Researcher: A phenylalanine near the start of the target's chain lies among several hydrophobic side chains of a 69-residue minibinder. The target is V-set and transmembrane domain containing 1, from the dog.

The target sequence is: MLTEFLSLLCLGLSLGFEDEKKNEMLPKPTLSALPSNMVEHRGNVSLRCQSHFQNVTFMLGKLQDSGYRQEQRSTGHEAEFLLTHLEPKDAGMYFCAYKTMVSQEWSESEHLWLQVKDNDDGRGAPAAKK

The starting design is: SPEPDFSLLFSLEELKFFANALQVGMYYVKRRLKRSKSEEERRRLREIYRKHRFYWIALNRAIERVENQ

The predicted pose of the binder on its target:
Amino acid sequence: MLTEFLSLLCLGLSLGFEDEKKNEMLPKPTLSALPSNMVEHRGNVSLRCQSHFQNVTFMLGKLQDSGYRQEQRSTGHEAEFLLTHLEPKDAGMYFCAYKTMVSQEWSESEHLWLQVKDNDDGRGAPAAKK
Amino acid sequence: SPEPDFSLLFSLEELKFFANALQVGMYYVKRRLKRSKSEEERRRLREIYRKHRFYWIALNRAIERVENQ
């Protein structure tokens, strides 16, 4: 039983090594913004990263800002990254990734464009969209 | 078919590692199965998948036993 278990584990993982040689990666996670990818000045947003697998490490990154990084280990299929008090400088292209316990490579999401409204105090203009 | 109690053999961290590894293995096997053209290879892959799933379920049950103590 234990030898069968170990042999089976090695067999499944060996298929992954072959796929990595062919650049066939694990499925990309999904990144979404809640409630919206358009955030009010000094507003908040939750960026949710969802993976195909449980028990993975998630990270949140930002394009053209290699110093920006948040990480979370999750027992479930997702992590939520709460961003608060957002300013226009926080806008940009975000992505998330996950790494399984058996892989040394991150699987990265498609990019998500996050927008943050400017502080607009031009109250002489009609507030038709209040 | 007797299900092993992996909680008697492995720590919680080890149980989680093996559960993740089996789940990833199942994904790899399923992907190969979808593109396999040989019925003999498909039969072998289905058997490998079933065995992975058997141990994955056993590991998840062991994790639940440990976490509910």

How do they meet?

Modeller: That phenylalanine, F5, lies on a helical stretch of the target that runs past several leucines to the acidic E18 and D19. Both binder helices contact this stretch, and the first also reaches loops around the target's F53 and M101. All structures here are computed, and each effect on binding is a prediction from them, not a measurement.

Researcher: Take N to S at position 20, in the binder's first helix. N20 touches the target's M101 and hydrogen-bonds to the backbone of Q54 and M101. What is the expected effect?

Modeller: It is expected to enhance binding, so this variant becomes the working design. S20 still touches M101 but loses both hydrogen bonds, and the binder's R35 loses its salt bridge to the target's D19. The contacts don't explain the gain, though a smaller side chain may fit more easily against these loops.

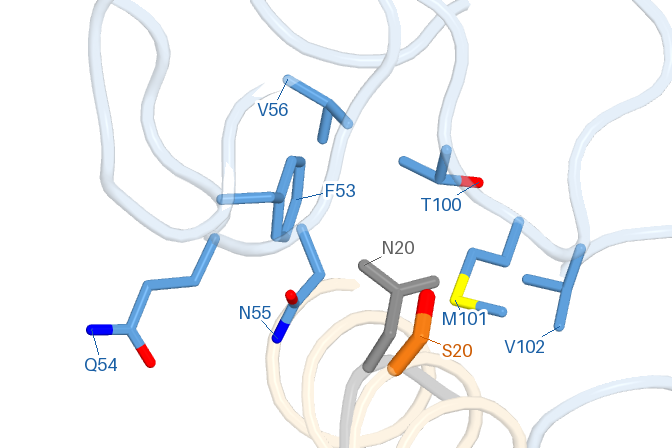
N to S at position 20 near Q54 and M101, with the old side chain gray, the new one orange and target residues blue. The close-ups each come from a single predicted structure, whose polar contacts are dashed; a bond that most other predictions lack is treated as absent in the text.

Researcher: How would I to T at position 57 fare? I57, in the second helix, has no lasting contact with the target.

Modeller: Likely on par with the working design, so it is not kept. T57 makes no contact either. The binder's Y27 and R31 pick up contacts elsewhere, without predicted benefit.

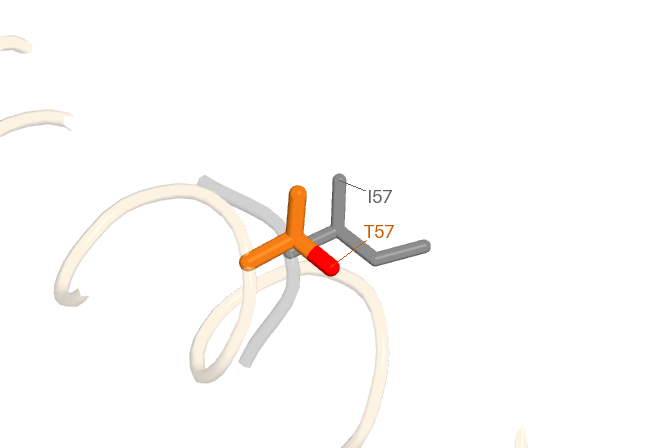
I to T at position 57, with no target residue close enough to draw.

Researcher: Does R to Q at position 32 give a better binder? In the first helix, R32 touches the target's L15, hydrogen-bonds to its backbone and forms salt bridges with E18 and D19.

Modeller: No, a poorer one is predicted, and R32 stays. Q32 keeps only the contact with L15. A neutral amide cannot form salt bridges, which probably accounts for the loss, even though the binder's R35 regains D19.

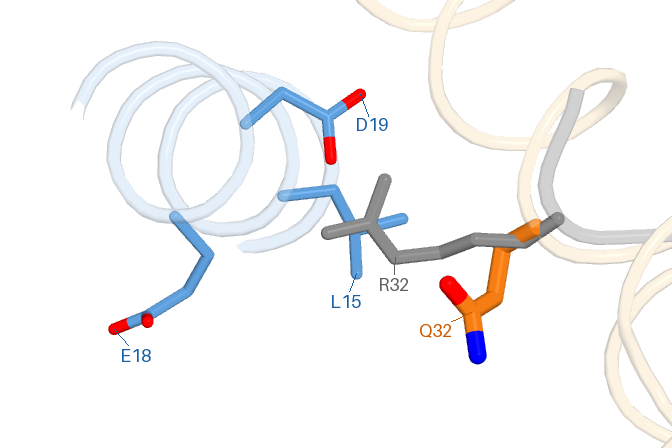
R to Q at position 32, beside the target's L15, E18 and D19.

Researcher: What should I expect from Y to Q at position 55? From the second helix, Y55 lies against the target's M1, E4, F5 and L8 and hydrogen-bonds to E4.

Modeller: Binding is expected to diminish greatly, so Y55 remains. Q55 touches only F5, and the binder's K51 no longer rests against E4. Glutamine can form hydrogen bonds, but seems unable to replace a broad ring that covers several residues while presenting a hydroxyl.

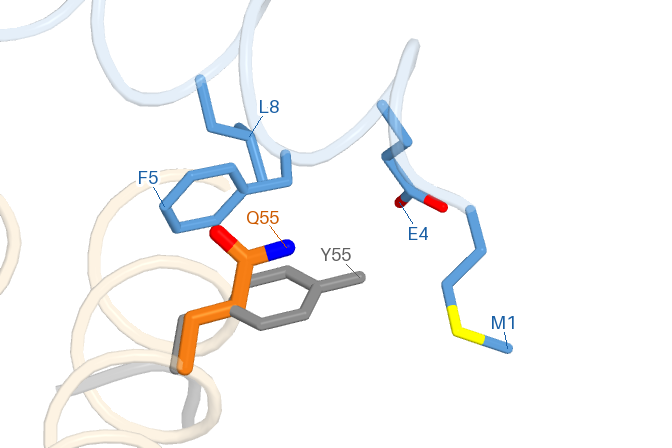
Y to Q at position 55, among the target's M1, E4, F5 and L8.

Researcher: Suppose the binder carries P to I at position 2. P2 is in the opening loop and only grazes the target's M1.

Modeller: It is likely level with the working design, which is unchanged. I2 finds no persistent contact, suggesting that this end of the chain contributes little.

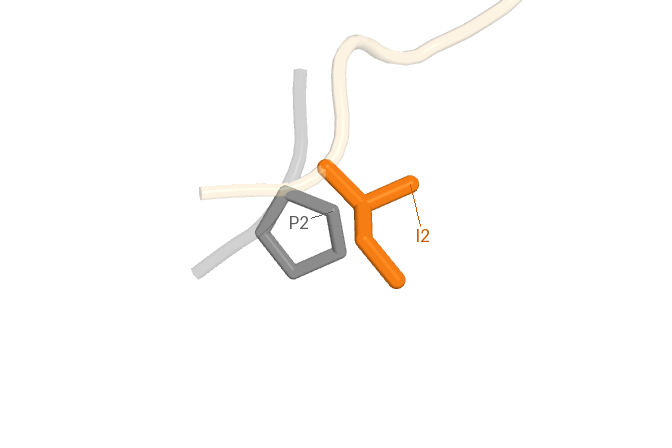
P to I at position 2, with no target residue within drawing range.

Researcher: Is the variant with Y to L at position 28 a better binder? Y28, in the first helix, contacts the target's L15, G16, D19 and L26.

Modeller: Yes, it is predicted to be better, and it becomes the working design, carrying S20 and L28. L28 touches only L15, while the binder's R31 gains contact and a salt bridge with the target's E24. Perhaps the rigid ring fits awkwardly here and its removal lets R31 settle. Touching more residues need not mean a better fit.

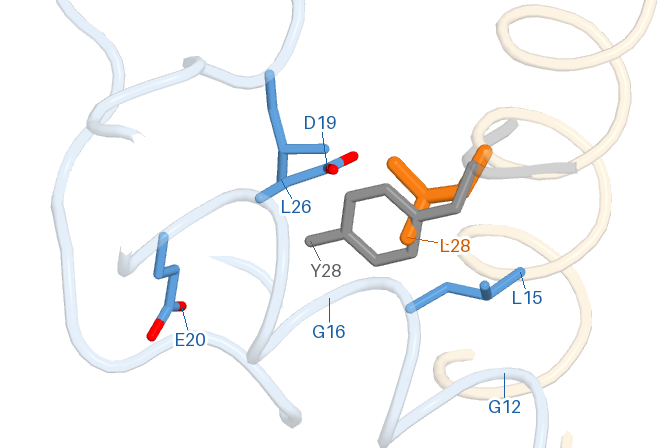
Y to L at position 28, near the target's L15, G16, D19 and L26.

Researcher: What does L to F at position 22 do? L22, in the first helix, rests against the target's F5 and L9.

Modeller: It is expected to have no real effect, and L22 is retained. F22 keeps both contacts and adds the target's L8. Leucine apparently covers this hydrophobic patch well enough already.

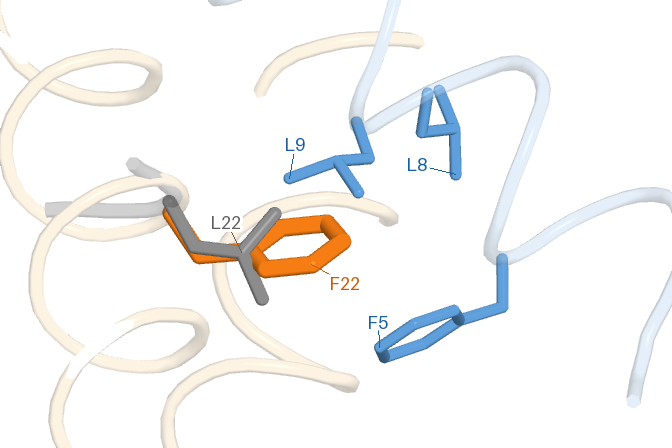
L to F at position 22, facing the target's F5, L8 and L9.

Researcher: How would Q to E at position 23 compare? Its neighbour's face aside, Q23 touches the target's F53 and hydrogen-bonds to the backbone of Q54.

Modeller: Likely on par, so Q23 stays. E23 makes the same contacts. The two side chains share a shape and can both accept a hydrogen bond, which may matter more here than charge.

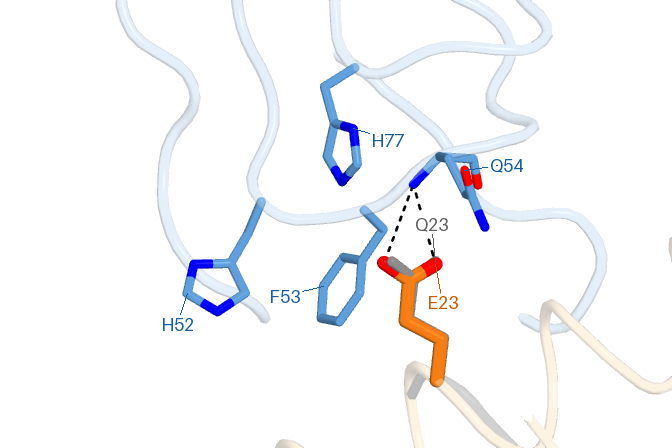
Q to E at position 23, near the target's H52, F53, Q54 and H77.

Researcher: Does N to D at position 60 improve the binder? N60, in the second helix, just brushes the target's Q54.

Modeller: No, the two are predicted to be about equal, and the mutation is left out. D60 has no stable contact, so the new charge probably sits too far out to matter.

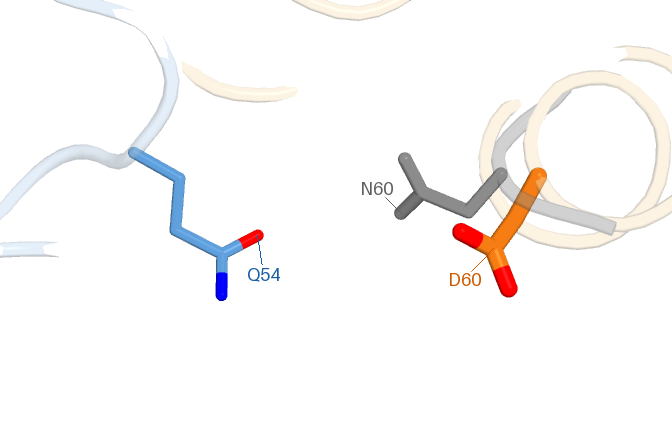
N to D at position 60, with the target's Q54.

Researcher: What is the expected effect of F to H at position 6? F6, in the binder's opening loop, lies against the target's F5.

Modeller: It is expected to weaken binding sharply, so F6 stays. H6 loses hold of the target, and the binder's F10 also parts from F5. The more polar histidine ring seems to disrupt a hydrophobic cluster whose members support one another.

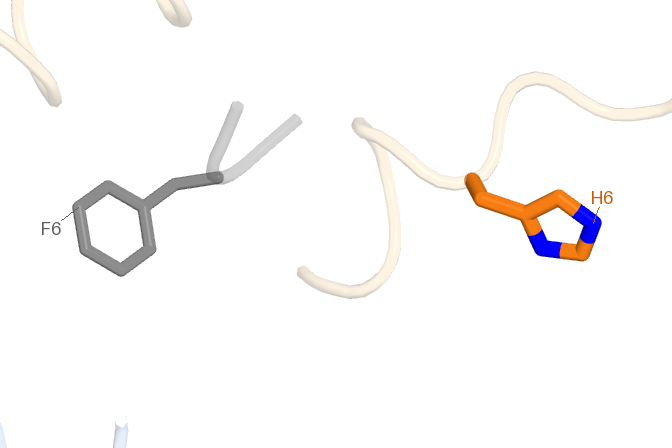
F to H at position 6, with the old binder laid onto the new pose and no target residue close enough to draw.

Researcher: How would the binder fare with I to W at position 48? I48, in the second helix, meets the target's L11.

Modeller: Likely far worse than the working design, which keeps I48. W48 still touches L11, and the binder's R31 no longer rests against E24. Those contacts hardly explain so large a drop. The bulky indole may crowd L11 and shift the binder.

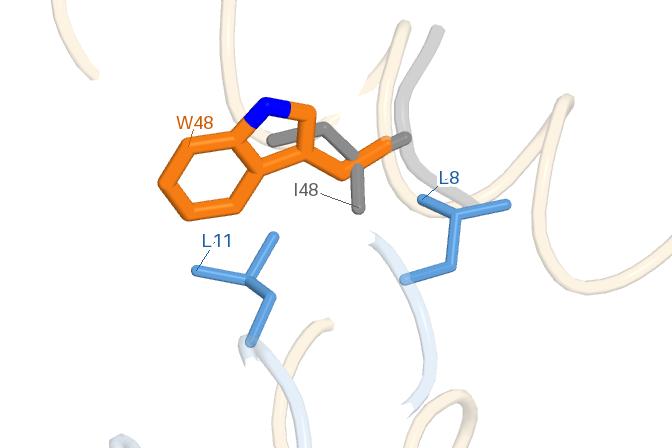
I to W at position 48, beside the target's L8 and L11.

Researcher: Back at the loop phenylalanine that touches the target's F5, does F to I at position 6 make a better binder?

Modeller: No, it is predicted to be poorer, though less severely than with histidine, and it is not adopted. I6 still touches F5. Together, the two variants suggest that hydrophobicity preserves the contact, while a nonpolar aromatic ring makes the most of it.

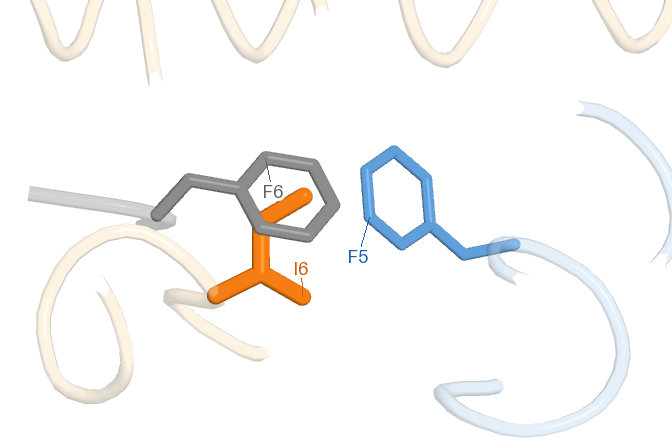
F to I at position 6, next to the target's F5.

Researcher: What about R to E at position 32? In the working design, R32 touches the target's L15, pairs with E18 and D19, and lies near the like charge of K22.

Modeller: Binding is expected to fall steeply, and R32 is kept. E32 has no lasting contact, and the binder's R31 loses its contact with E24 and its hydrogen bond to the M25 backbone. Repulsion from E18 and D19 plausibly adds to the loss of the salt bridges, outweighing any attraction to K22.

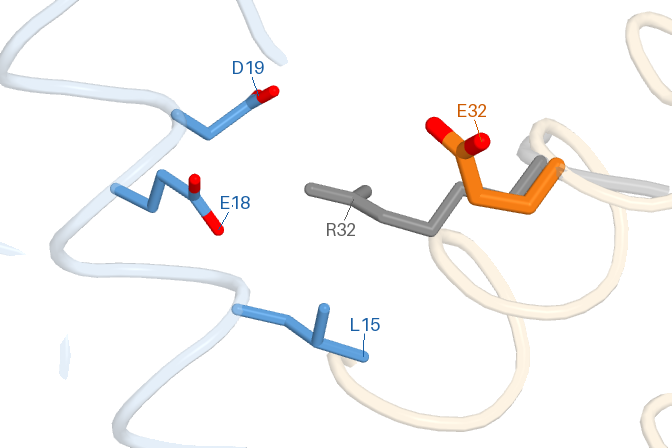
R to E at position 32, opposite the target's L15, E18 and D19.

Researcher: How does R to Q at position 32 fare now that the binder carries L28? The arginine starts with those same contacts to the target's L15, E18 and D19.

Modeller: Likely far worse, a larger drop than before, so the working design stands. This time Q32 loses even L15, and the binder's R31 again stops resting against E24. Removing the positive charge appears costly even without reversing it. The design may depend more on R32 once the tyrosine at 28 is gone.

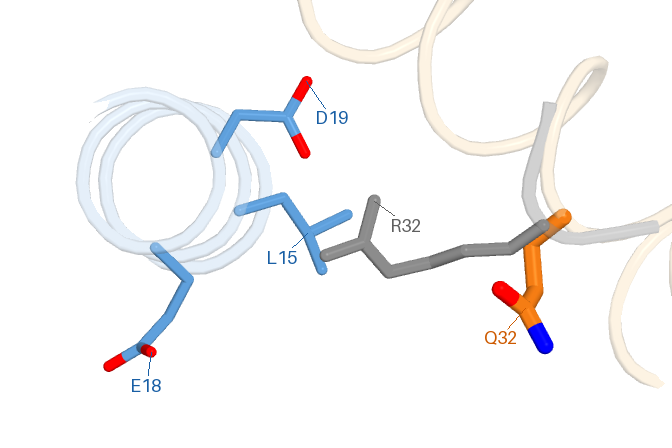
R to Q at position 32 in the binder carrying L28, near the target's L15, E18 and D19.

Researcher: Does V to I at position 29 give a better binder? V29, in the first helix, has only a glancing contact with the target's L15.

Modeller: No, they are predicted to be on par, and V29 remains. I29 also just skims L15, so the extra carbon apparently buries little more surface.

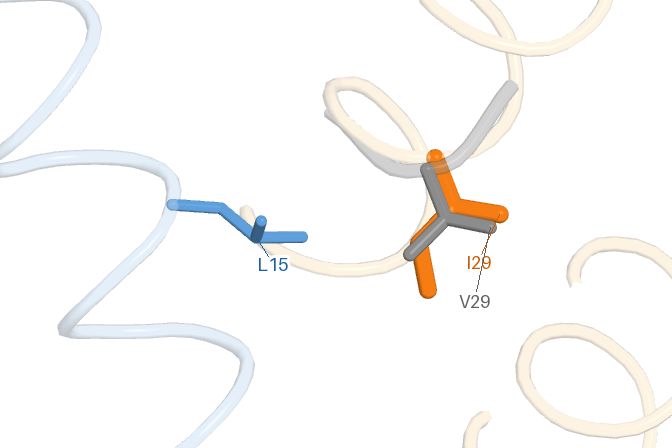
V to I at position 29, with the target's L15.

Researcher: What is expected of Y to M at position 55? Here Y55 covers the target's M1, E4, F5 and L8, with hydrogen bonds to E4 and the M1 backbone.

Modeller: A large loss of binding is expected, so Y55 stays. M55 touches M1 and F5 but loses E4, L8 and both hydrogen bonds. Elsewhere, the binder's K51 slips off E4 and its V24 off V102. Neither polar glutamine nor hydrophobic methionine substitutes, which suggests a need for tyrosine's combination of ring and hydroxyl, though these variants don't separate the two.

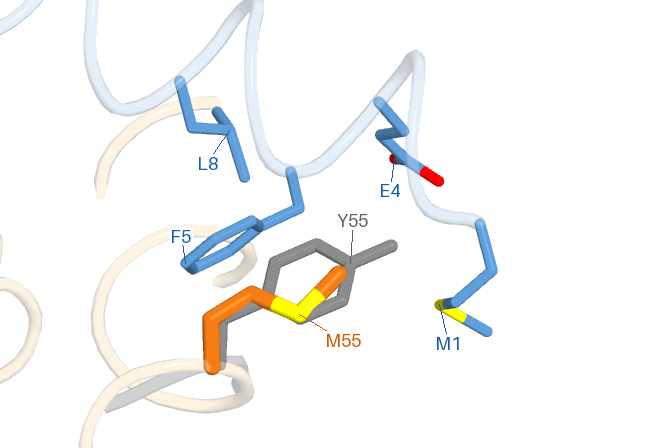
Y to M at position 55, among the target's M1, E4, F5 and L8.

Researcher: Were the binder to carry L to R at position 28, how would it fare? L28 touches just the target's L15.

Modeller: Likely about the same, so L28 is retained. R28 touches L15 and G16 and forms a salt bridge with D19, while the binder's H52 loses its hydrogen bond to the L8 backbone. D19 already has arginine partners, so another may add little. Since long arginine is tolerated, tyrosine's drawback was probably shape more than size.

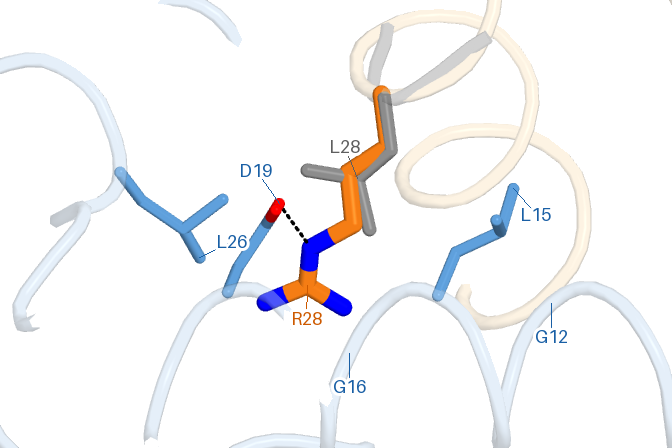
L to R at position 28, near the target's L15, G16 and D19.

Researcher: Is the binder better with H to L at position 52? H52, in the binder's second helix, touches the target's L8 and hydrogen-bonds to its backbone.

Modeller: No, it is predicted to be on par, and the mutation is not kept. L52 touches L8 without the hydrogen bond. Elsewhere, the binder's A21 gains the target's L13 and its F17 loses M101. The bond seems dispensable, or is offset by leucine's hydrophobic contact.

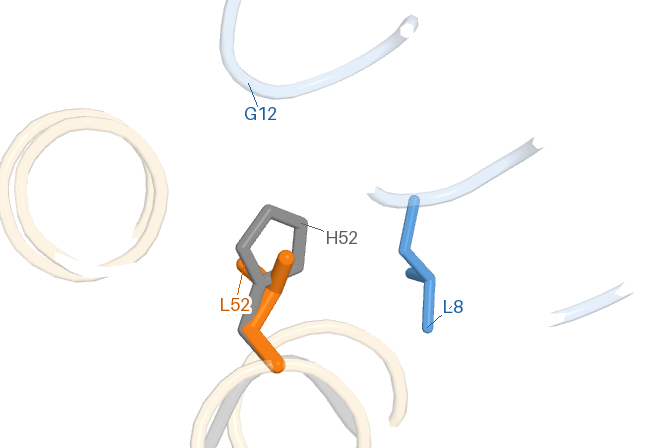
H to L at position 52, beside the target's L8 and G12.

Researcher: Which design is best overall?

Modeller: The one with N to S at position 20 and Y to L at position 28. It is predicted to bind far better than the start, with a confidently modelled interface in which S20 does hydrogen-bond to the target's M101 backbone.

Its sequence is: SPEPDFSLLFSLEELKFFASALQVGMYLVKRRLKRSKSEEERRRLREIYRKHRFYWIALNRAIERVENQ

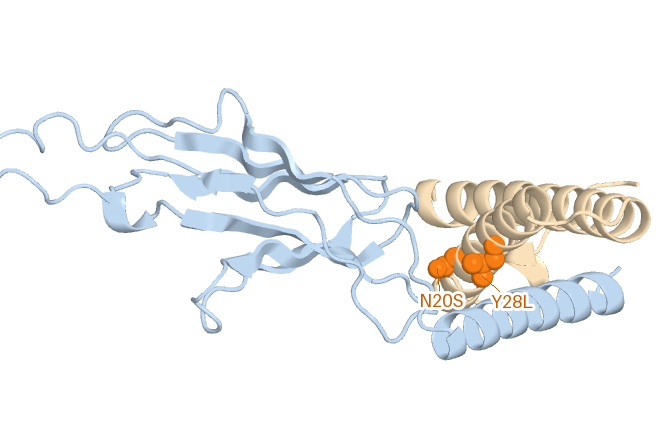
The final complex, with the target pale blue, the binder pale orange and the side chains that differ from the start as orange spheres.

Researcher: So what does this target want from a binder?

Modeller: The predictions favor hydrophobic cover around the target's F5, above all from phenylalanine at binder position 6 and tyrosine at 55, which also hydrogen-bonds to E4. The binder's F10, F18, L22 and L59 complete that cluster. Further along, they favor arginine at 32 against the target's E18 and D19, with the binder's R31 and R35 making further salt bridges in this acidic region.

Against the target's loops, serine is preferred to asparagine at binder position 20. The binder's F17, V24 and Y27 also contact those loops, but are untested. Beside the target's L15, leucine or arginine at 28 suits the models better than tyrosine, and beside L11, isoleucine at 48 suits them far better than tryptophan.

The predictions argue against losing the positive charge at 32, replacing the rings at 6 and 55, or adding great bulk at 48. The substitutions tried at 2, 22, 23, 29, 52, 57 and 60 make little predicted difference.